A methionine in a loop, just past a helix bearing a glutamine and a leucine, marks this site on HAUS augmin-like complex subunit 7 from Neognathae. The binder is a nanobody, numbered sequentially along its chain. Every structure, gain and loss here is computed rather than measured.

Target: MAAAEAAAAATLERLEALSCPPVLGGPPRAPPAALELLCRPSPPRRALLRWACTRVYPPLSAELESLPEEDEMRALARLGAQLMLCRADDLALVEGTAPPEQQLQFLQDLLDAVPPLETPPKTRSGPPHTPP

Starting nanobody: QVQLQESGGGLVQAGESLRLSCAASGGTFSLSIWGWFRQAPGKEREFVASILSSGLPIYAMDFVKGRFTISRDNSKNTLYLQMNSLKPEDTAVYYCAAASRVKMFYDEEGYDYWGQGTQVTVSS

The predicted pose of the binder on its target:
């Protein structure tokens, strides 16, 4: 899947630019390894998704505290639905069992909603200007 | 075409409250995201808060927590921003903004429709 591997590599670069902790500090990943990380069920993937969701919606952190894994995934799917990025019952997207292309689209849409970091290097274009 | 008009700005003393309103007109459609930005003198415009059509409120992370409340009244096609315990650093022109699709909601590039702005001035 050359297209899915390329999309995964691009998504991983976005995660690194946002200083996502589960992807920091390791050696660079080739596109097949990026696809595995982002689109297969694993503890690092779950941590990455939890991080992204709590960056988009910080109050979620308190809601997830002490939840079992099953309840955590349901909470993430509900947030995704509230953000209009998926259906509330779309557990395969959040659990990592949906087709990779769908998971990557969901993740890219989610990352579009992550606020810029206050302290890291600015990686997006300059601040917004006058209204259109 | 959607038109947004802000109202409710003015001059207040530190510690006081204001409620801003934004009326939407110009057609029937669902605003998936509707919110507020502000621009202080000499500064870039910054995100304050938005509310999604699902009812989910989103607030800027660092400086309005607990003092500002966003809400919308769909029967009146009006968005509100309740600003309590105002401080001089809240002085800005406040802009109403909206989009029919949810994307980049912390960034003004995610919004398609804009009001003209309403001035809020908080004196110490």
């Amino acid at each position: 899947m050359a297209a899915a591997e390329a999309a995964a590599a691009a998504t991983l670069e976005r995660l690194e630019a946002l200083s996502c902790p589960p992807v920091l500090g390791g050696p660079p990943r080739a596109p097949p390894a990026a696809l595995e990380l982002l689109c297969r069920p694993s503890p690092p993937r779950r941590a990455l998704l939890r991080w992204a969701c709590t960056r988009v919606y910080p109050p979620l952190s308190a809601e997830l505290e002490s939840l079992p894994e099953e309840d955590e995934m349901r909470a993430l799917a509900r947030l995704g639905a509230q953000l209009m990025l998926c259906r509330a019952d779309d557990l395969a997207l959040v659990e990592g069992t949906a087709p990779p292309e769908q998971q990557l689209q969901f993740l890219q849409d989610l990352l579009d909603a992550v606020p810029p970091l206050e302290t890291p290097p600015k990686t997006r274009s300059g601040p917004p200007h006058t209204p259109p | 075409q959607v038109q947004l008009q802000e109202s409710g700005g003015g001059l207040v003393q530190a510690g006081e409250s204001l409620r801003l309103s934004c009326a939407a007109s110009g057609g029937t459609f669902s605003l998936s995201i509707w919110g507020w930005f502000r621009q202080a003198p000499g500064k870039e415009r910054e995100f304050v808060a938005s509310i999604l059509s699902s009812g989910l409120p989103i607030y800027a992370m660092d400086f309005v927590k607990g003092r500002f409340t966003i809400s919308r009244d769909n029967s009146k096609n009006t968005l509100y921003l309740q600003m309590n315990s105002l401080k001089p650093e809240d002085t800005a022109v406040y802009y109403c903004a909206a989009a029919s699709r949810v994307k980049m909601f912390y960034d003004e590039e995610g919004y398609d429709y804009w009001g003209q702005g309403t001035q809020v001035t908080v004196s110490s």

Each mutant is built on the current lead, initially the starting nanobody, and compared with it. Residues are the binder's unless assigned to the target.

## Mutant 1

Problem: Tyrosine goes in place of Met104, which touches target Asp112 and shares a backbone hydrogen bond with it, and proline in place of Glu108, which lacks steady contact. Is predicted binding up, down or flat?

Solution: Down, with no reliable pose. Proline may distort the CDR3 loop.

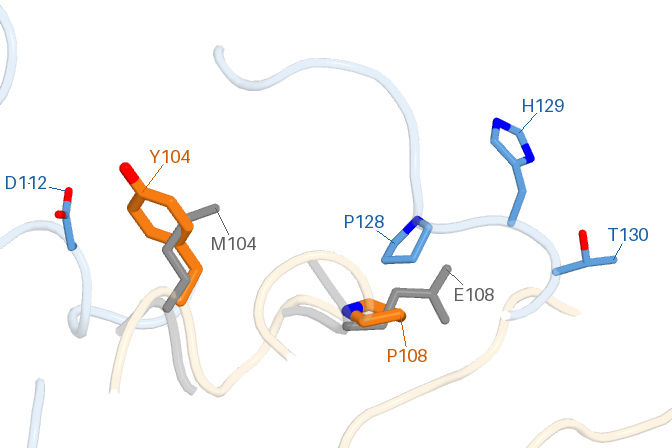
Tyr104 and Pro108 (orange) overlay the old side chains (gray) in the lead's pose, with target Asp112 and His129 (blue). Throughout, dashed lines are the polar contacts of just the one model drawn; the discussion ignores those that don't recur across predictions.

## Mutant 2

Problem: Glutamine replaces Leu52, isoleucine Leu56 and tryptophan Phe105; all three originals touch target Leu83. Arginine replaces Tyr106, which hydrogen-bonds to target Val56's backbone. Should this combination be avoided?

Solution: Yes, predicted binding drops. Placement is uncertain, but glutamine and arginine may suit this greasy patch poorly.

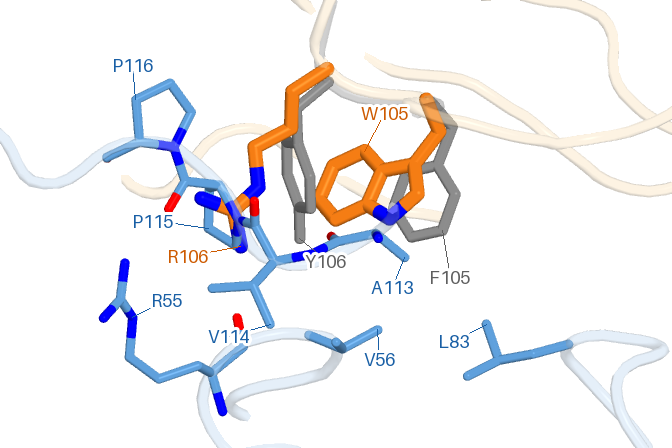
Arg106 and Trp105 overlay the lead's pose, with target Val56 and Leu83.

## Mutant 3

Problem: Alanine goes in place of Phe105, which rests against target Val56, Leu83 and Ala113, and glutamate in place of Asp107, which has no steady partner. Gain, loss or neutral?

Solution: A predicted loss, without a dependable pose. Alanine probably cannot span those nonpolar residues.

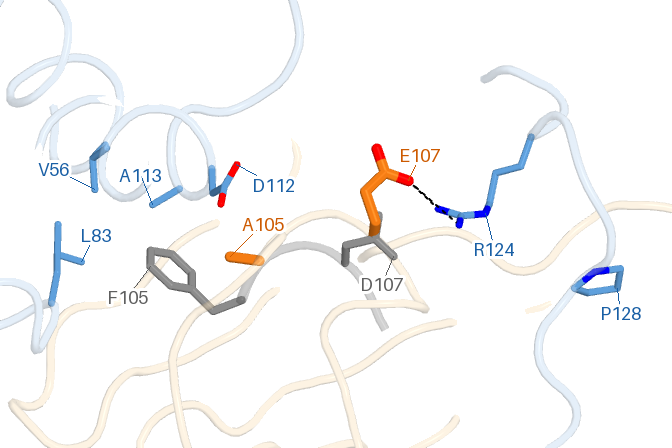
Ala105 and Glu107 appear with target Val56, Leu83 and Ala113.

## Mutant 4

Problem: Tryptophan goes in place of Pro57, which grazes target Tyr57, and asparagine in place of Asp107. Is modelled binding tighter, looser or the same?

Solution: Looser. The pose is unresolved; proline's rigidity may help shape CDR2.

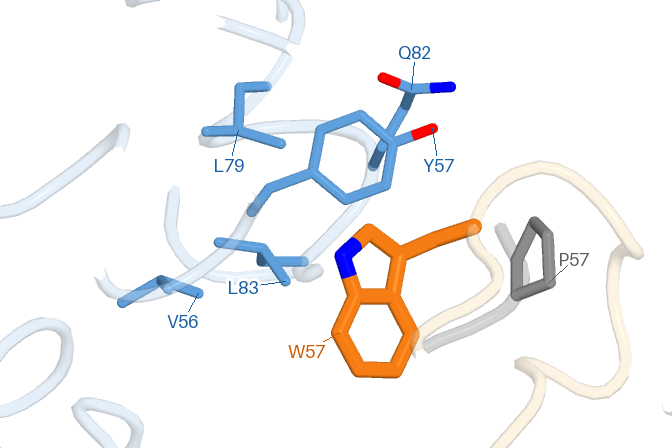
Trp57 overlays the lead's pose, with target Tyr57.

## Mutant 5

Problem: Arginine goes in place of Tyr106, which also lies against target Ala113 and Pro115, and asparagine in place of Asp107. How does predicted affinity compare?

Solution: It falls short of the current lead. No clear pose emerges, but a flexible, charged chain likely imitates the flat ring badly.

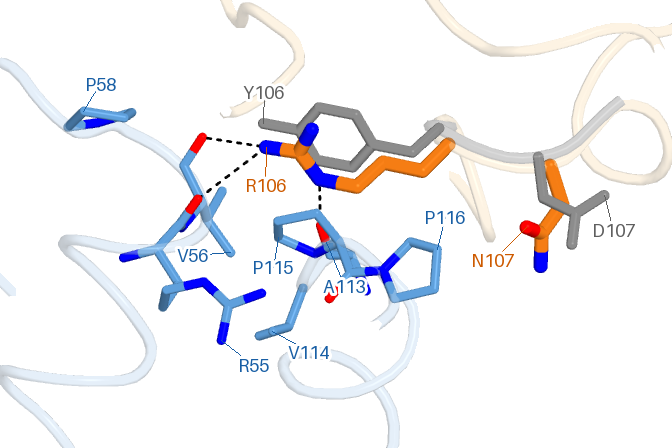
Arg106 and Asn107 appear with target Val56 and Pro115.

## Mutant 6

Problem: Methionine replaces Ser32, which grazes target Met84, and phenylalanine replaces Val102, which leans on it. Arginine replaces Pro57, and glutamine Phe105. Up, down or flat?

Solution: Predicted binding goes down, and placement is unreliable. Polar glutamine may forfeit the hydrophobic contacts of Phe105.

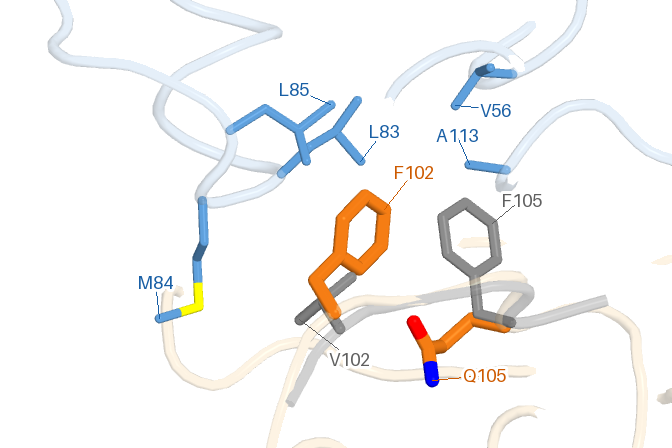
Phe102 and Gln105 overlay the lead's pose, with target Leu83 and Met84.

## Mutant 7

Problem: Threonine replaces Leu52 and isoleucine Val102, neighbours of target Leu83 and Met84 respectively. Asparagine replaces Tyr106, and glutamate Asp107. Is this one to avoid?

Solution: Yes, computed binding weakens, with no trustworthy pose. Short, polar threonine and asparagine may leave nonpolar surface uncovered.

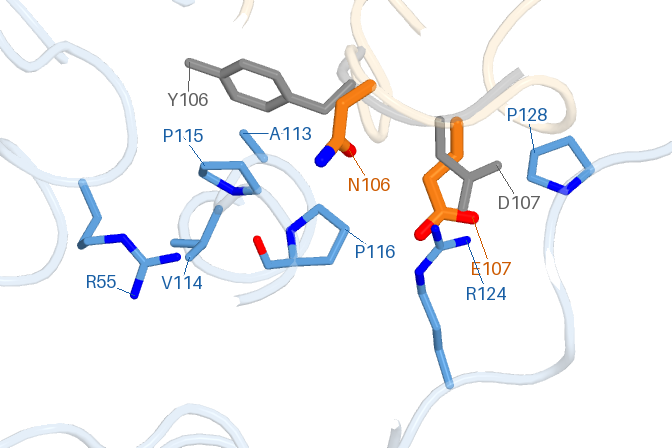
Asn106 and Glu107 overlay the lead's pose, with target Ala113 and Pro115.

## Mutant 8

Problem: Beside target Tyr57, isoleucine goes in place of Pro57 and valine in place of Ile58. Lysine replaces Tyr106, and leucine Asp107. Gain, loss or neutral?

Solution: A predicted loss. The new contacts are uncertain, though the missing tyrosine ring is again a suspect.

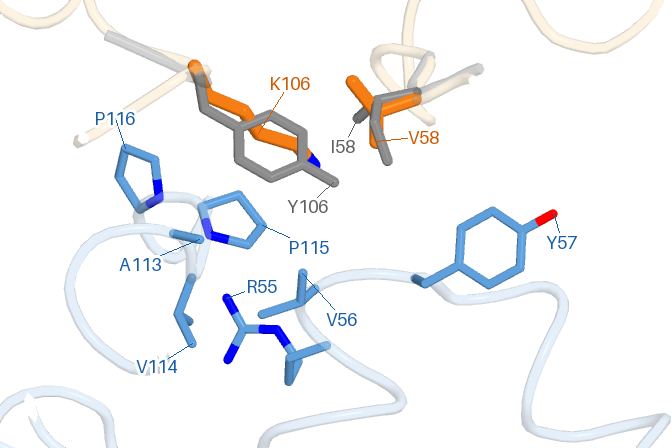
Lys106 and Val58 overlay the lead's pose, with target Tyr57 and Pro115.

## Mutant 9

Problem: Proline replaces Ser32 and alanine Ser53; both serines brush target Met84. Isoleucines replace Leu52 and Leu56, against target Leu83. Tighter, looser or the same?

Solution: Looser in the prediction, with no settled pose. Isoleucine branches nearer the backbone and may fit less well, or proline may bend CDR1.

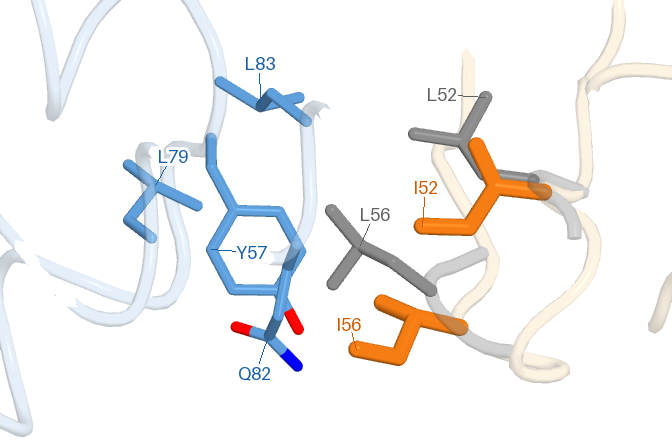
Ile52 and Ile56 overlay the lead's pose, with target Tyr57 and Leu83.

## Mutant 10

Problem: Tyrosine goes in place of Ser54, which hydrogen-bonds to target Gln82's backbone. Leucines replace Phe105 and Tyr106, and methionine replaces Glu108. How does expected affinity compare?

Solution: It trails the current lead, and placement is doubtful. Tyrosine may crowd position 54, while leucines may lack the rings' reach.

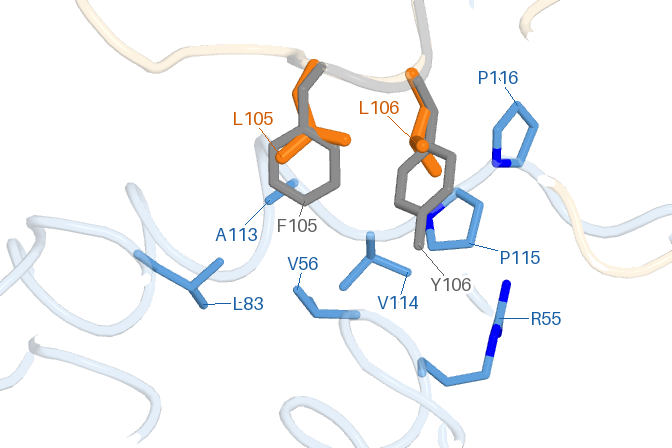
Leu105 and Leu106 overlay the lead's pose, with target Val56 and Ala113.

## Mutant 11

Problem: Threonine goes in place of Ser54, beside target Gln82, and arginine in place of Lys103, which lacks steady contact. Up, down or flat?

Solution: Predicted binding goes far up, and this becomes the current lead. Thr54 keeps its hydrogen bond and packing with target Gln82 and adds contact with target Met84, plausibly because it retains a hydroxyl while adding a methyl. Arg103 finds no steady partner, but its contribution cannot be separated.

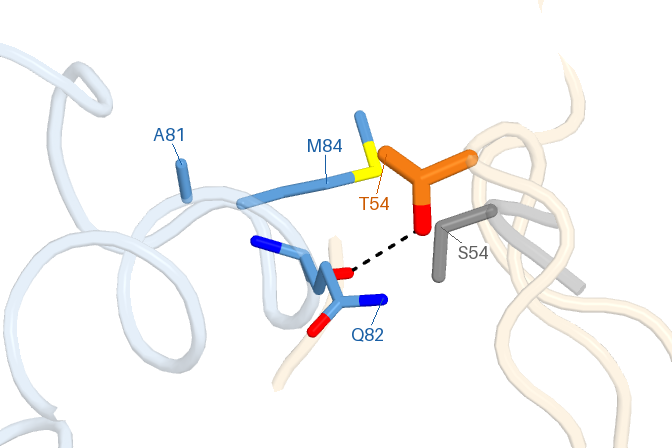
Thr54 appears with target Gln82 and Met84.

## Mutant 12

Problem: Tyrosine goes in place of Leu56, which nestles among target Tyr57, Gln82 and Leu83. Valine replaces Pro57, isoleucine Arg103 and leucine Asp107. Should these mutations be avoided?

Solution: Yes, predicted binding drops sharply, without a credible pose. Tyrosine may be too bulky for leucine's niche.

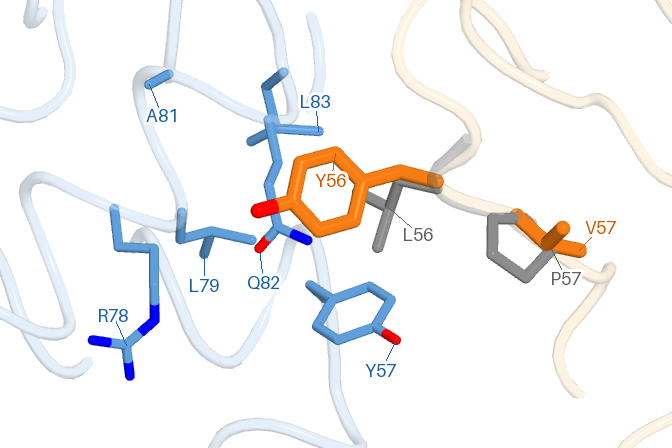
Tyr56 and Val57 overlay the lead's pose, with target Tyr57 and Gln82.

## Mutant 13

Problem: Valine replaces Ser32 and tyrosine Val102, both against target Met84. Arginine replaces Met104, against target Asp112, and phenylalanine replaces the hydrogen-bonding Tyr106. Gain, loss or neutral?

Solution: A large predicted loss. Val32 keeps its contact, Tyr102 reaches target Leu85 and Asp109, and Arg104 forms a salt bridge with target Asp112 but nears the like-charged target Arg14. Phe106 still meets target Pro115 but lacks the hydrogen-bonding hydroxyl. The pose shifts, parting Ile58 from target Tyr57 and Phe105 from target Val56 and Leu83. These losses probably outweigh the new contacts.

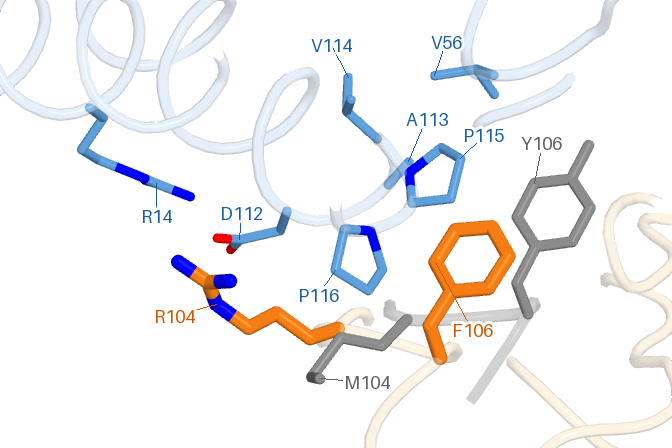
Phe106 and Arg104 appear with target Arg14, Asp112 and Pro115.

## Mutant 14

Problem: Lysine goes in place of Ser32, which touches target Met84, and leucine in place of Ser53, which grazes it. Serine replaces Phe29 and threonine Trp34, neither a steady contact. Tighter, looser or the same?

Solution: Tighter in the prediction, so all four mutations carry forward. Lys32 and Leu53 both meet target Met84, and their longer carbon chains may cover it better. Ser29 and Thr34 have no steady partners. The pose also shifts: framework Glu44 reaches target Lys122, while Met104 eases away from target Asp112.

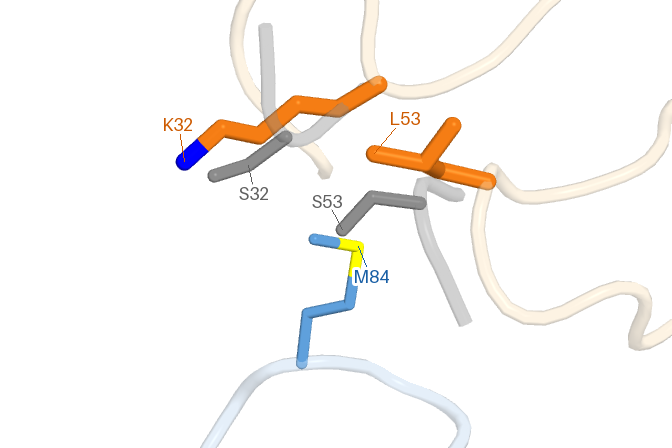
Lys32 and Leu53 appear with target Met84.

## Mutant 15

Problem: Methionines replace Leu52 and Phe105, both against target Leu83. Phenylalanine replaces Leu53, against target Met84, and tryptophan replaces Met104, which skims target Asp112. How does predicted affinity compare?

Solution: It falls short. In a shifted pose, Met52 adds target Met84, and Trp104 touches target Pro116 and makes a backbone hydrogen bond with target Asp112. However, Phe53 only brushes target Met84, Met105 misses target Ala113 and Glu44 leaves target Lys122, which may cost more.

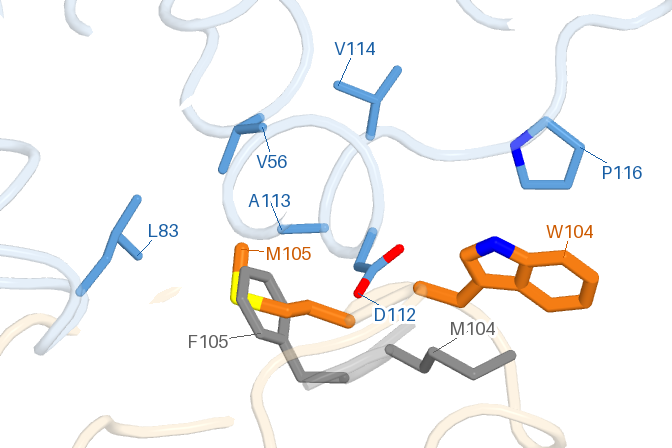
Met105 and Trp104 appear with target Leu83, Asp112 and Pro116.

## Mutant 16

Problem: Tryptophan goes in place of Leu53, on target Met84, and tyrosine in place of Ile58, on target Tyr57. Up, down or flat?

Solution: Predicted binding goes far down, with no convincing pose. Either ring may overfill its space.

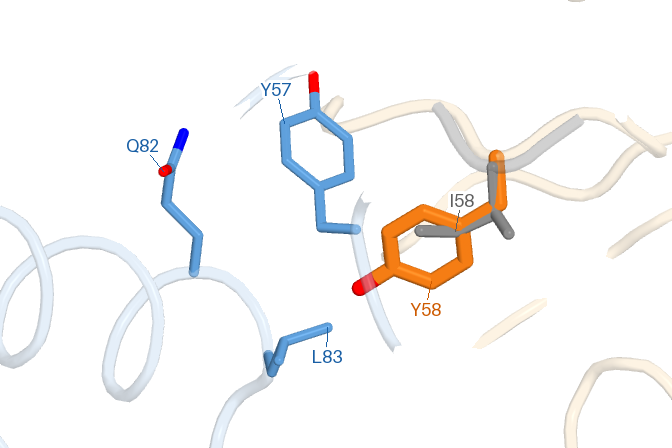
Tyr58 overlays the lead's pose, with target Tyr57.

## Mutant 17

Problem: Isoleucine replaces Val102, now only grazing target Leu83 and Met84. Leucine replaces Phe105 and methionine Tyr106, both partners of target Val56, and leucine replaces Asp107. Should this set be avoided?

Solution: Yes, predicted binding falls steeply. The pose shifts, with Ile102 meeting target Met84 and Leu107 target Pro116. Leu105 keeps only target Ala113, while Met106 loses the hydrogen bond and scarcely reaches target Pro115. Removing both rings is the likely cause.

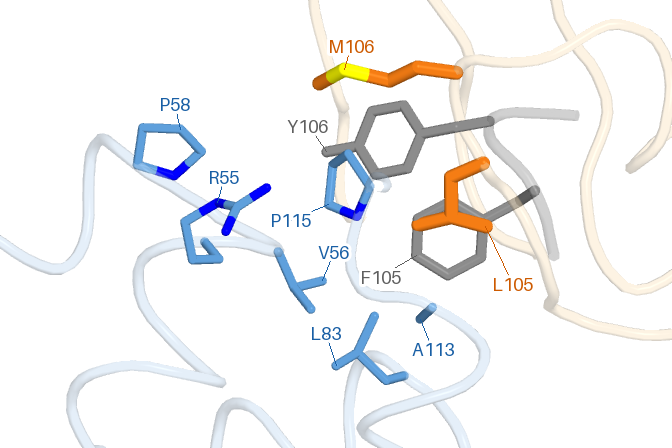
Met106 and Leu105 appear with target Val56, Ala113 and Pro115.

## What the predictions favor

Mutant 14 is the overall best, carrying Ser29, Lys32, Thr34, Leu53, Thr54 and Arg103. It is predicted to bind far better than the start, with moderate confidence in its interface.

Final nanobody: QVQLQESGGGLVQAGESLRLSCAASGGTSSLKITGWFRQAPGKEREFVASILLTGLPIYAMDFVKGRFTISRDNSKNTLYLQMNSLKPEDTAVYYCAAASRVRMFYDEEGYDYWGQGTQVTVSS

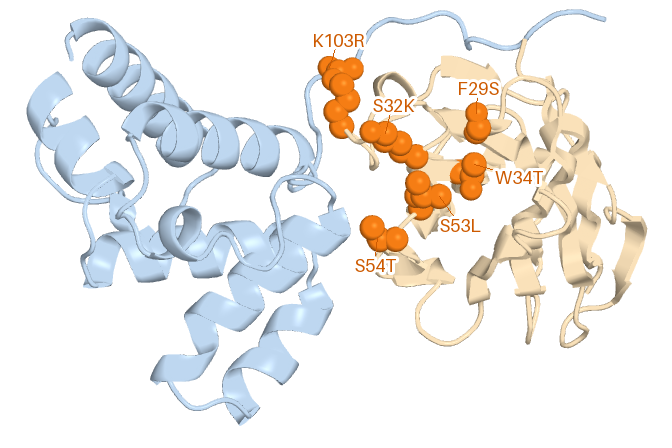
The final complex shows the target in pale blue, the binder in pale orange and mutated side chains as orange spheres.

Because mutations always come in groups, preferences at single positions remain inferences. The predictions favor aliphatic Leu52, Leu56 and Ile58 across target Tyr57 and Leu83, and aromatic Phe105 spanning target Val56, Leu83 and Ala113. Tyr106 supplies a ring for target Pro115 and a hydroxyl for target Val56's backbone. Small Thr54 hydrogen-bonds to target Gln82's backbone and joins Leu53 and Lys32 around target Met84.

They disfavor combinations that replace Phe105 or Tyr106, remove Pro57, make position 52 polar, or put aromatic bulk at positions 53, 54, 56 or 58.